# Antibody Fv variants against Peptidase M23

Target, Peptidase M23 from an unclassified Streptomyces: MNRLMRHSVTALAAAAFAVGGLAGTAQAAPAAPSGGDPTLTDVYIWATGVNLRQHPTRNSNVLAVRSTYWLDAVCQKRGEYVHDPAVGGNSWWTAVQEFSGSDIAWVNNLYLRGGEKIAGVPDC

Starting Fv, numbered sequentially along each chain: VH: QVQLVQSGAEVKKPGASVKVSCKASGYTFTGHALHWVRQAPGQGLEWMGYILTRYNAVKYNEKFRGKATMTSDTSASTAYMELSSLRSDDTAVYYCARGTQHDDALDYWGQGTTVTVSS VL: DIVMTQSPSTLSASVGDRVTITCKASQDIEDMLAWYQQKPGKAPKLLISDATSLASGVPSRFSGSGSGTEFTLTISSLQPDDFATYFCQQEYSTSGTFGQGTKLEIK

Predicted complex (target, then binder):
Amino acid sequence: MNRLMRHSVTALAAAAFAVGGLAGTAQAAPAAPSGGDPTLTDVYIWATGVNLRQHPTRNSNVLAVRSTYWLDAVCQKRGEYVHDPAVGGNSWWTAVQEFSGSDIAWVNNLYLRGGEKIAGVPDC
Amino acid sequence: QVQLVQSGAEVKKPGASVKVSCKASGYTFTGHALHWVRQAPGQGLEWMGYILTRYNAVKYNEKFRGKATMTSDTSASTAYMELSSLRSDDTAVYYCARGTQHDDALDYWGQGTTVTVSS
Amino acid sequence: DIVMTQSPSTLSASVGDRVTITCKASQDIEDMLAWYQQKPGKAPKLLISDATSLASGVPSRFSGSGSGTEFTLTISSLQPDDFATYFCQQEYSTSGTFGQGTKLEIK
């Protein structure tokens, strides 16, 4: 288990931004960043109560909940389309890492700064 | 038994490069980040960055971006850090350390590699 | 960057003393703080994670407390093996910074 999992599983996160989904399809692990510079890109969660998930779908375990928080982005890819009536919609998800470097989590790009697809974060 | 075994001491002249290795055993290498920490003589600990060994992806302390290059070879369970354009103030002990999965900490450390830069 | 400031820089104490070392963060870091012990010529050793959680094999005389911006490491009854330098590290940001260290010396 990683650091992210010990902070997860609160109904409060669901009330803020998360909607638990039905069982989804299995997702492949993210690929290594492509290109010559393997440096991780910082990304920022601008919202409160944002679920960080095991897969790029609301139909997966919530590993952590973060608000207004910097993370390291590994890569981004399309996953479940998320619509939030207050914010809009987005099908892009970013694989993110906290300091200790345990297993990654997924956050929908709707809740990250940088628009629909974040410049500087490589595709998975 | 988790172990991190580092390469031996190095003596270098200014302008040279050095590559320090950190061989891991006793755990799943790709399941933990590997961190690098330096300690100049008589001084405290300074975090340099980490590598996500599964993805060969790196987070650098901005101070060391361009100075340090972190890589890993998953088939050998070994992480590397190369320091370029060495200066006398790069003289330090360099440690590798394993990141935890549950708690936020560096739970196992290598023995350290002394790098001495002198003319 | 999050700055971690330890106090005191040096502490003289005797075997059997209760000692307290303080670490202050320049911003709220929740409970995301670790403590390490380092003896001369040796690698650091993890003592405490997440401000209060004792690492495996660490004697119960060590304890950690605090949250937010102020944290303490306490040794309830100092033993000869405890004379060392102690470092805190924040792990809230992705650029985990260390405090400058506290050297615990025999009086």

Every structure and outcome here is a model's prediction rather than an experimental result.

## CDR-H2 and CDR-L3

Is a variant with VH p.Lys59His, VL p.Ser95Asp and VL p.Gly96Tyr predicted to bind more strongly or more weakly than the parent, meaning the best design so far?

Far more weakly, so the starting Fv remains the parent. VH Lys59 forms salt bridges with target Asp42 and Asp72, while both VL residues only graze target Phe99. The variant cannot be placed reliably. A shorter, mostly neutral histidine probably loses the bridges, though any of the substitutions could contribute.

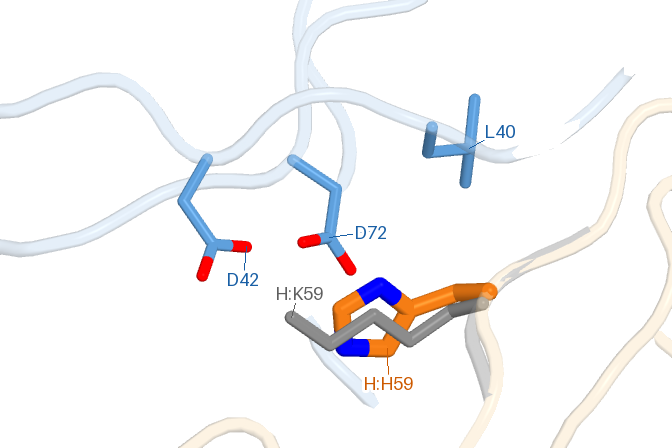
VH p.Lys59His on the parent's pose, with the old side chain gray, the new one orange, and target Leu40, Asp42 and Asp72 blue. Throughout, dashed lines are the polar contacts of just the one model drawn; some don't hold up in repeat predictions, and the text doesn't count them.

How does VH p.Tyr55Asn stack up against the parent on predicted binding?

Far behind it. The tyrosine lies against target Pro30, Val74 and Ile104; with asparagine, no dependable complex emerges. A small polar amide is probably poor cover for this hydrophobic patch.

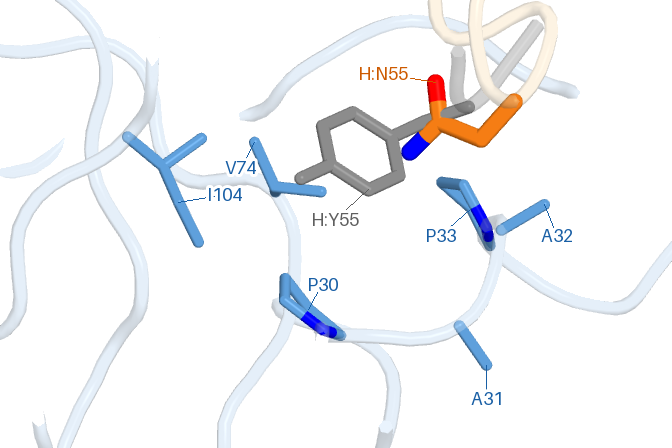
VH p.Tyr55Asn on the parent's pose, near target Pro30, Val74 and Ile104.

Does VH p.Val58Tyr lose or gain predicted affinity?

It loses affinity. The valine's backbone hydrogen-bonds to the backbones of target Pro38 and Leu40, whereas the variant's placement is uncertain. Tyrosine offers the same backbone groups, so its bulk may be what disturbs the pairing.

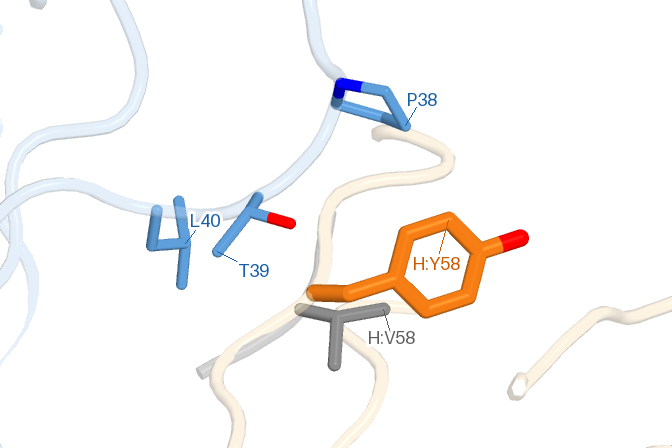
VH p.Val58Tyr beside target Pro38, Thr39 and Leu40.

## CDR-H1, CDR-H3 and CDR-L3

What is the call on VH p.Ala33Asn with VH p.Asp104His: keep, cut or indifferent?

Keep; predicted binding improves, and this becomes the parent. VH residue 33 trades a backbone hydrogen bond with target Gly101 for bonds to target Ser102 and the Phe99 backbone. VH residue 104 trades a salt bridge with target Arg3 for a hydrogen bond to target Glu98. Histidine plausibly suits that acidic neighbor better than aspartate, but neither substitution can take sole credit.

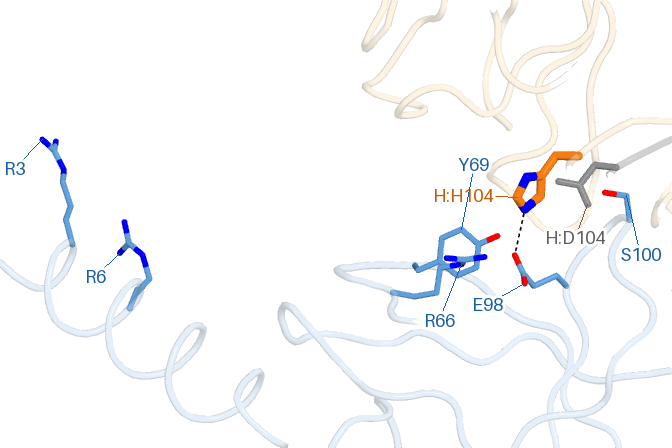
VH p.Asp104His among target Arg3, Arg66, Glu98 and Ser100.

Can a variant with VH p.Gln101Ser, VH p.Leu106Tyr and VL p.Tyr92Leu out-bind the parent?

No, it is predicted to fall far short. VL Leu92 still meets target Tyr69 but lacks the tyrosine's hydrogen bond to the target Thr68 backbone. The two VH positions make little contact before or after. The Fv shifts, and VH His35 and Trp47 lose their packing against target Phe99, with no single substitution clearly responsible.

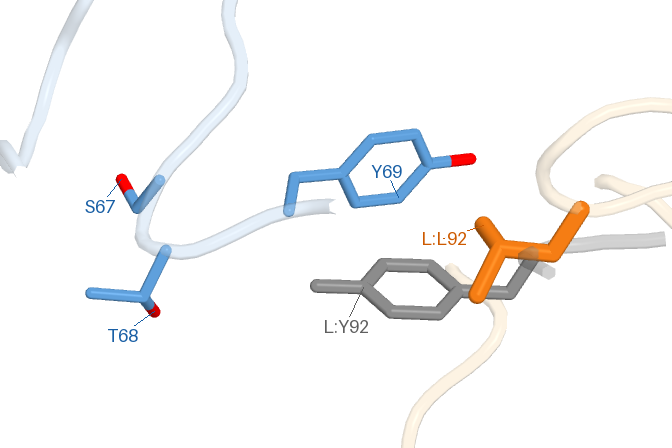
VL p.Tyr92Leu beside target Ser67, Thr68 and Tyr69.

Could VL p.Ser93Thr give the binder a tighter hold?

Yes, the modelled hold is tighter, and the substitution carries forward. Serine skims target Phe99; threonine, with its extra methyl, also brushes target Trp70. Farther away, VH Tyr60 gains hydrogen bonds to target Asp37 and Thr39. The local contacts explain little, so the benefit may be indirect.

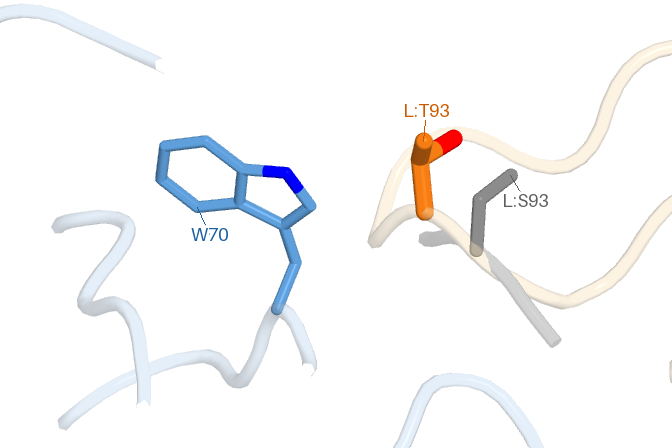
VL p.Ser93Thr beside target Trp70.

Which better describes VH p.Ala105Leu: a stronger binder than the parent, or a weaker one?

A far weaker one, as computed. The alanine's backbone hydrogen-bonds to target Ser100, and the variant finds no convincing fit. Such a close approach may leave no room for leucine.

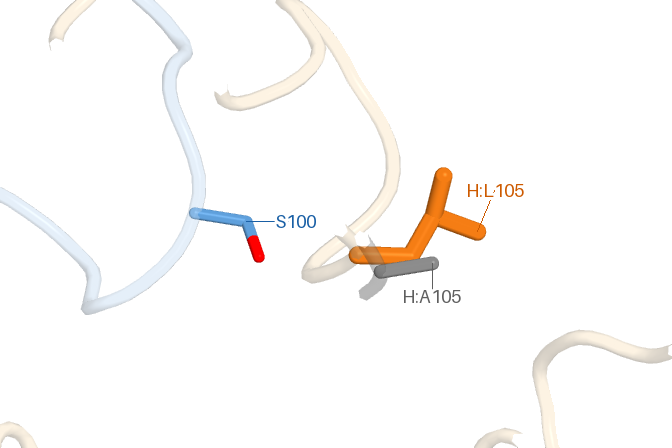
VH p.Ala105Leu on the parent's pose, near target Ser100.

## CDR-H2 and the other loops

Where do VH p.Tyr50Phe, VH p.Gly99Val and VL p.Gly96Ser together leave predicted binding?

Far behind the parent's. VH Tyr50 hydrogen-bonds to target Asp72 and rests against Leu40, Gln97 and Phe99; phenylalanine, lacking the hydroxyl, retains only Gln97. Both glycines make only glancing contact, while VH Val99 presses on target Gly101 and Ser102 and VL Ser96 grazes target Ser100. The Fv moves and loses bonds to target Phe99, perhaps through the missing hydroxyl, the added bulk or both.

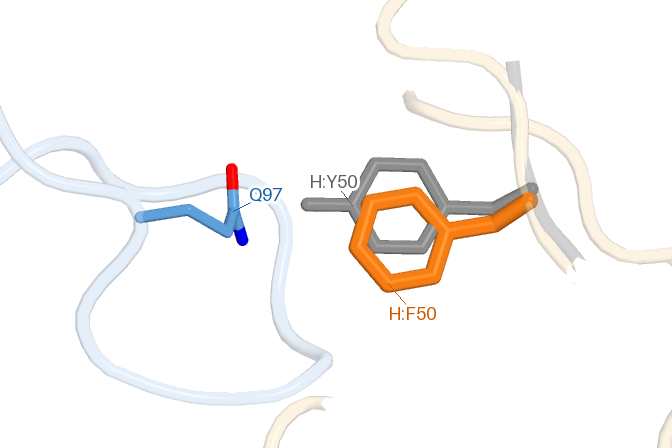
VH p.Tyr50Phe near target Gln97, with the parent laid onto the variant's pose.

Is affinity expected to rise or fall with VH p.Tyr50Val, p.Leu52Ser and p.Leu106Phe?

It is expected to fall steeply. VH Tyr50 and Leu52 both sit against target Gln97, which their smaller replacements scarcely reach, and the bond to target Asp72 disappears. In the shifted complex, VH Phe106 newly meets target Ser100 and Gly101, apparently without making up the loss.

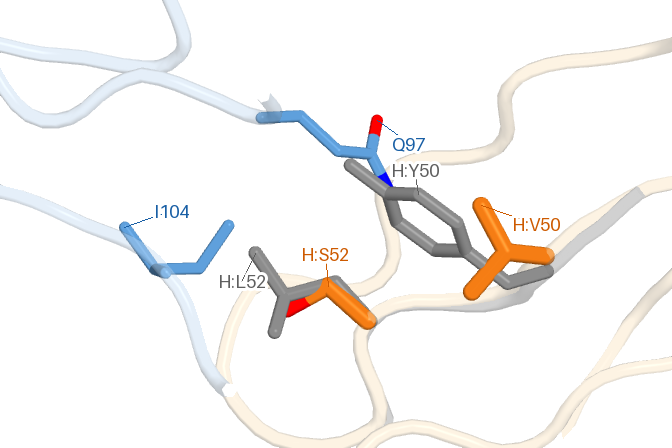
VH p.Tyr50Val and p.Leu52Ser near target Gln97 and Ile104, with the parent laid onto the variant's pose.

Keep, cut or indifferent: VH p.Tyr55Met, p.Lys59Tyr and p.Gln101Ser?

Cut; predicted binding worsens sharply. In the parent, VH Tyr55 covers target Ile104, VH Lys59 bridges target Asp42 and Asp72, and VH Gln101 hardly engages. The variant has no trustworthy pose. Losing the positive charge is a plausible cause, though it is not isolated.

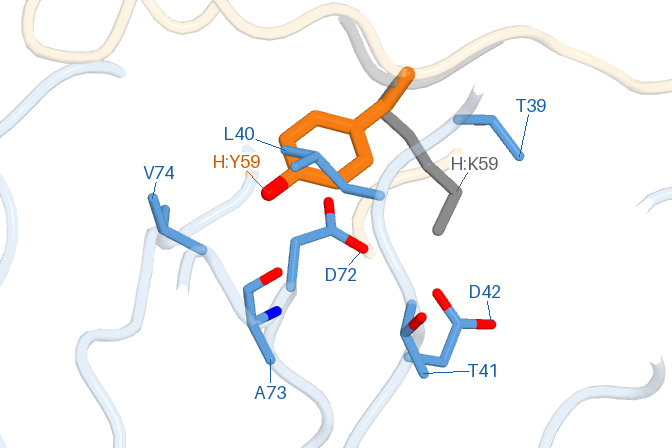
VH p.Lys59Tyr on the parent's pose, near target Leu40, Asp42 and Asp72.

## Around the target's Phe99 loop

Can VH p.Thr100Asn out-bind the parent?

No, the prediction is a tie, so the parent stays. The threonine's backbone bond to target Ser102 gives way to a light touch on target Ser100, and VH His104 loses its bond to target Glu98. New backbone bonds from VH Asn33 and Gln101 to the same loop may compensate.

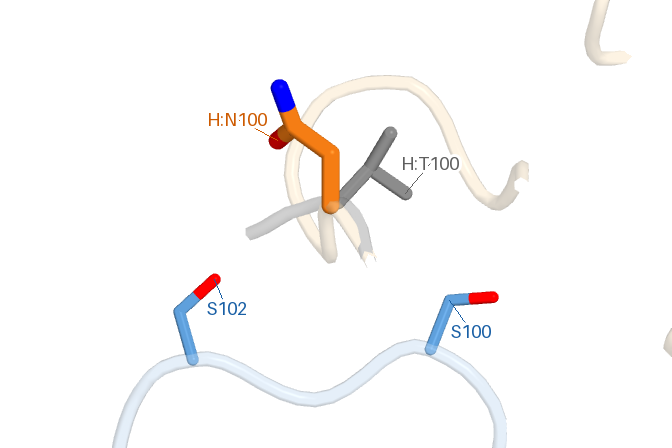
VH p.Thr100Asn beside target Ser100 and Ser102.

Could VH p.Val58Ala, VH p.His104Asp and VL p.Glu91Asn tighten the hold?

No, the modelled hold is much looser. The Fv shifts, although VH Ala58 still pairs with the target Leu40 backbone. VH His104's hydrogen bonds to target Arg66 and Glu98 vanish; aspartate regains target Arg3 but sits near Glu98, where like charges may repel. VL Asn91 also lacks the glutamate's bond to target Ser100, so the cause may be shared.

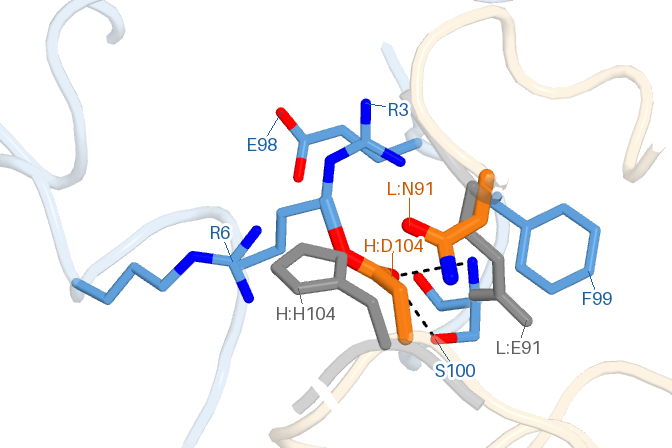
VH p.His104Asp and VL p.Glu91Asn near target Arg3, Glu98, Phe99 and Ser100, with the parent laid onto the variant's pose.

Does VH p.His35Met make a stronger or a weaker predicted binder?

A much weaker one. Histidine both nestles against target Phe99 and hydrogen-bonds to its backbone, while the variant settles into no clear position. Methionine can pack, but probably cannot replace that bond.

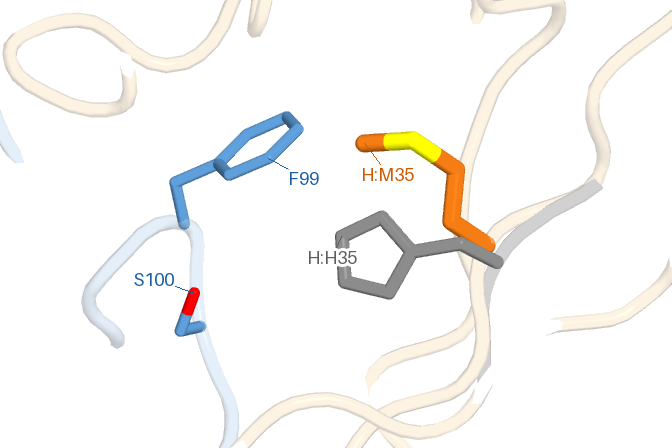
VH p.His35Met on the parent's pose, near target Phe99 and Ser100.

How does a variant with VH p.Thr100Ser, VH p.Gln101Ser and VL p.Met32Phe compare with the parent?

It comes out ahead on predicted binding and becomes the parent. The backbone bond from VH residue 100 moves from target Ser102 to Gly101, and VH residue 101 stays peripheral. VL Phe32 meets target Tyr69 as methionine does, perhaps with a better fit between aromatic rings. These modest changes do not reveal which substitution helps.

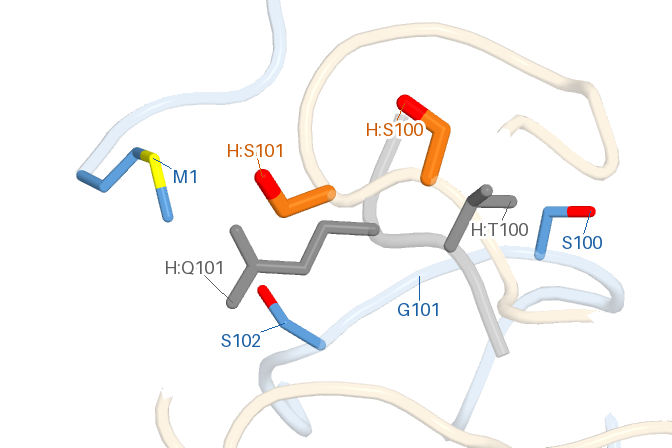
VH p.Thr100Ser and p.Gln101Ser beside target Ser100, Gly101 and Ser102.

Does the reversal VH p.Ser101Gln lose or gain predicted affinity?

Neither, and serine stays. Glutamine leans on target Ser102, which serine only skims, to no evident benefit. The preceding gain therefore probably comes from VH Ser100, VL Phe32 or both.

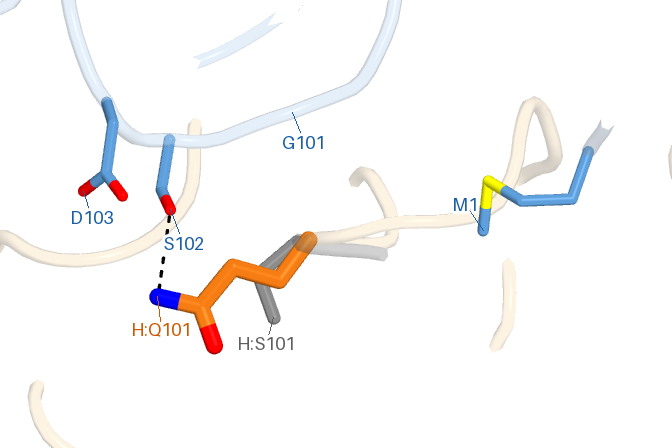
VH p.Ser101Gln beside target Gly101, Ser102 and Asp103.

What is the call on VH p.Gly31Lys with VL p.Glu91Val: keep, cut or indifferent?

Indifferent; predicted binding is flat, and the parent stands. VH residue 31 remains at the fringe, near target Ser102. VL Val91 keeps contact with target Phe99 but drops the hydrogen bond to target Ser100, a loss that a new bond from the VH Asp103 backbone may offset.

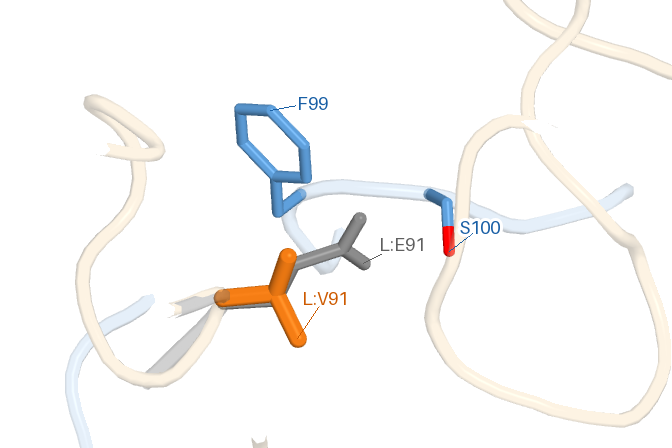
VL p.Glu91Val beside target Phe99 and Ser100.

## The whole interface

The best design, predicted to bind far better than the start, carries VH p.Ala33Asn, p.Thr100Ser, p.Gln101Ser and p.Asp104His, with VL p.Met32Phe and p.Ser93Thr.

Its sequence: VH: QVQLVQSGAEVKKPGASVKVSCKASGYTFTGHNLHWVRQAPGQGLEWMGYILTRYNAVKYNEKFRGKATMTSDTSASTAYMELSSLRSDDTAVYYCARGSSHDHALDYWGQGTTVTVSS VL: DIVMTQSPSTLSASVGDRVTITCKASQDIEDFLAWYQQKPGKAPKLLISDATSLASGVPSRFSGSGSGTEFTLTISSLQPDDFATYFCQQEYTTSGTFGQGTKLEIK

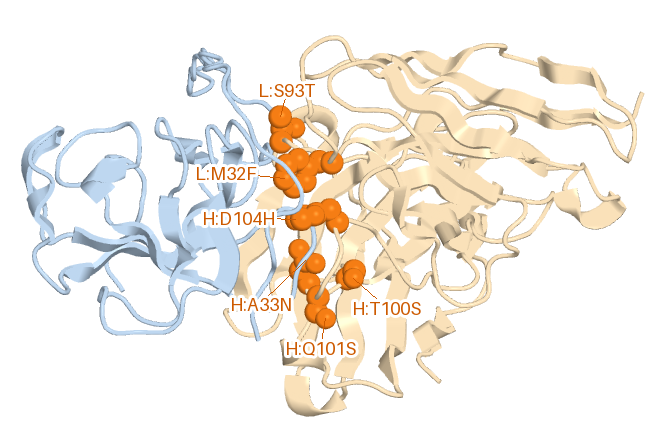
The final complex, with the target pale blue, the binder pale orange and side chains that differ from the start as orange spheres.

The predictions favor a binder that surrounds target Phe99 with the rings of VH His35, Trp47 and Tyr50, while VH Asn33 and His35 hydrogen-bond to its backbone. They also favor partners for the target's acids: positive VH Lys59 at Asp42 and Asp72, the VH Tyr50 hydroxyl at Asp72, and VH His104 at Glu98. These last preferences rest on combined substitutions.

Around that core, the favored design places aromatic VH Tyr55 over target Val74 and Ile104, and VL Phe32, Tyr92 and Thr93 along target Tyr69 and Trp70. Compact VH Val58 and Ala105 bond through their backbones. VH positions 31, 100 and 101 and VL position 91 appear more tolerant.

The predictions argue against bulk at VH 58 or 105, a small polar residue at VH 55 and methionine at VH 35. Less certainly, they also disfavor shrinking VH 50 and 52, removing the charge at VH 59 or placing an acid at VH 104.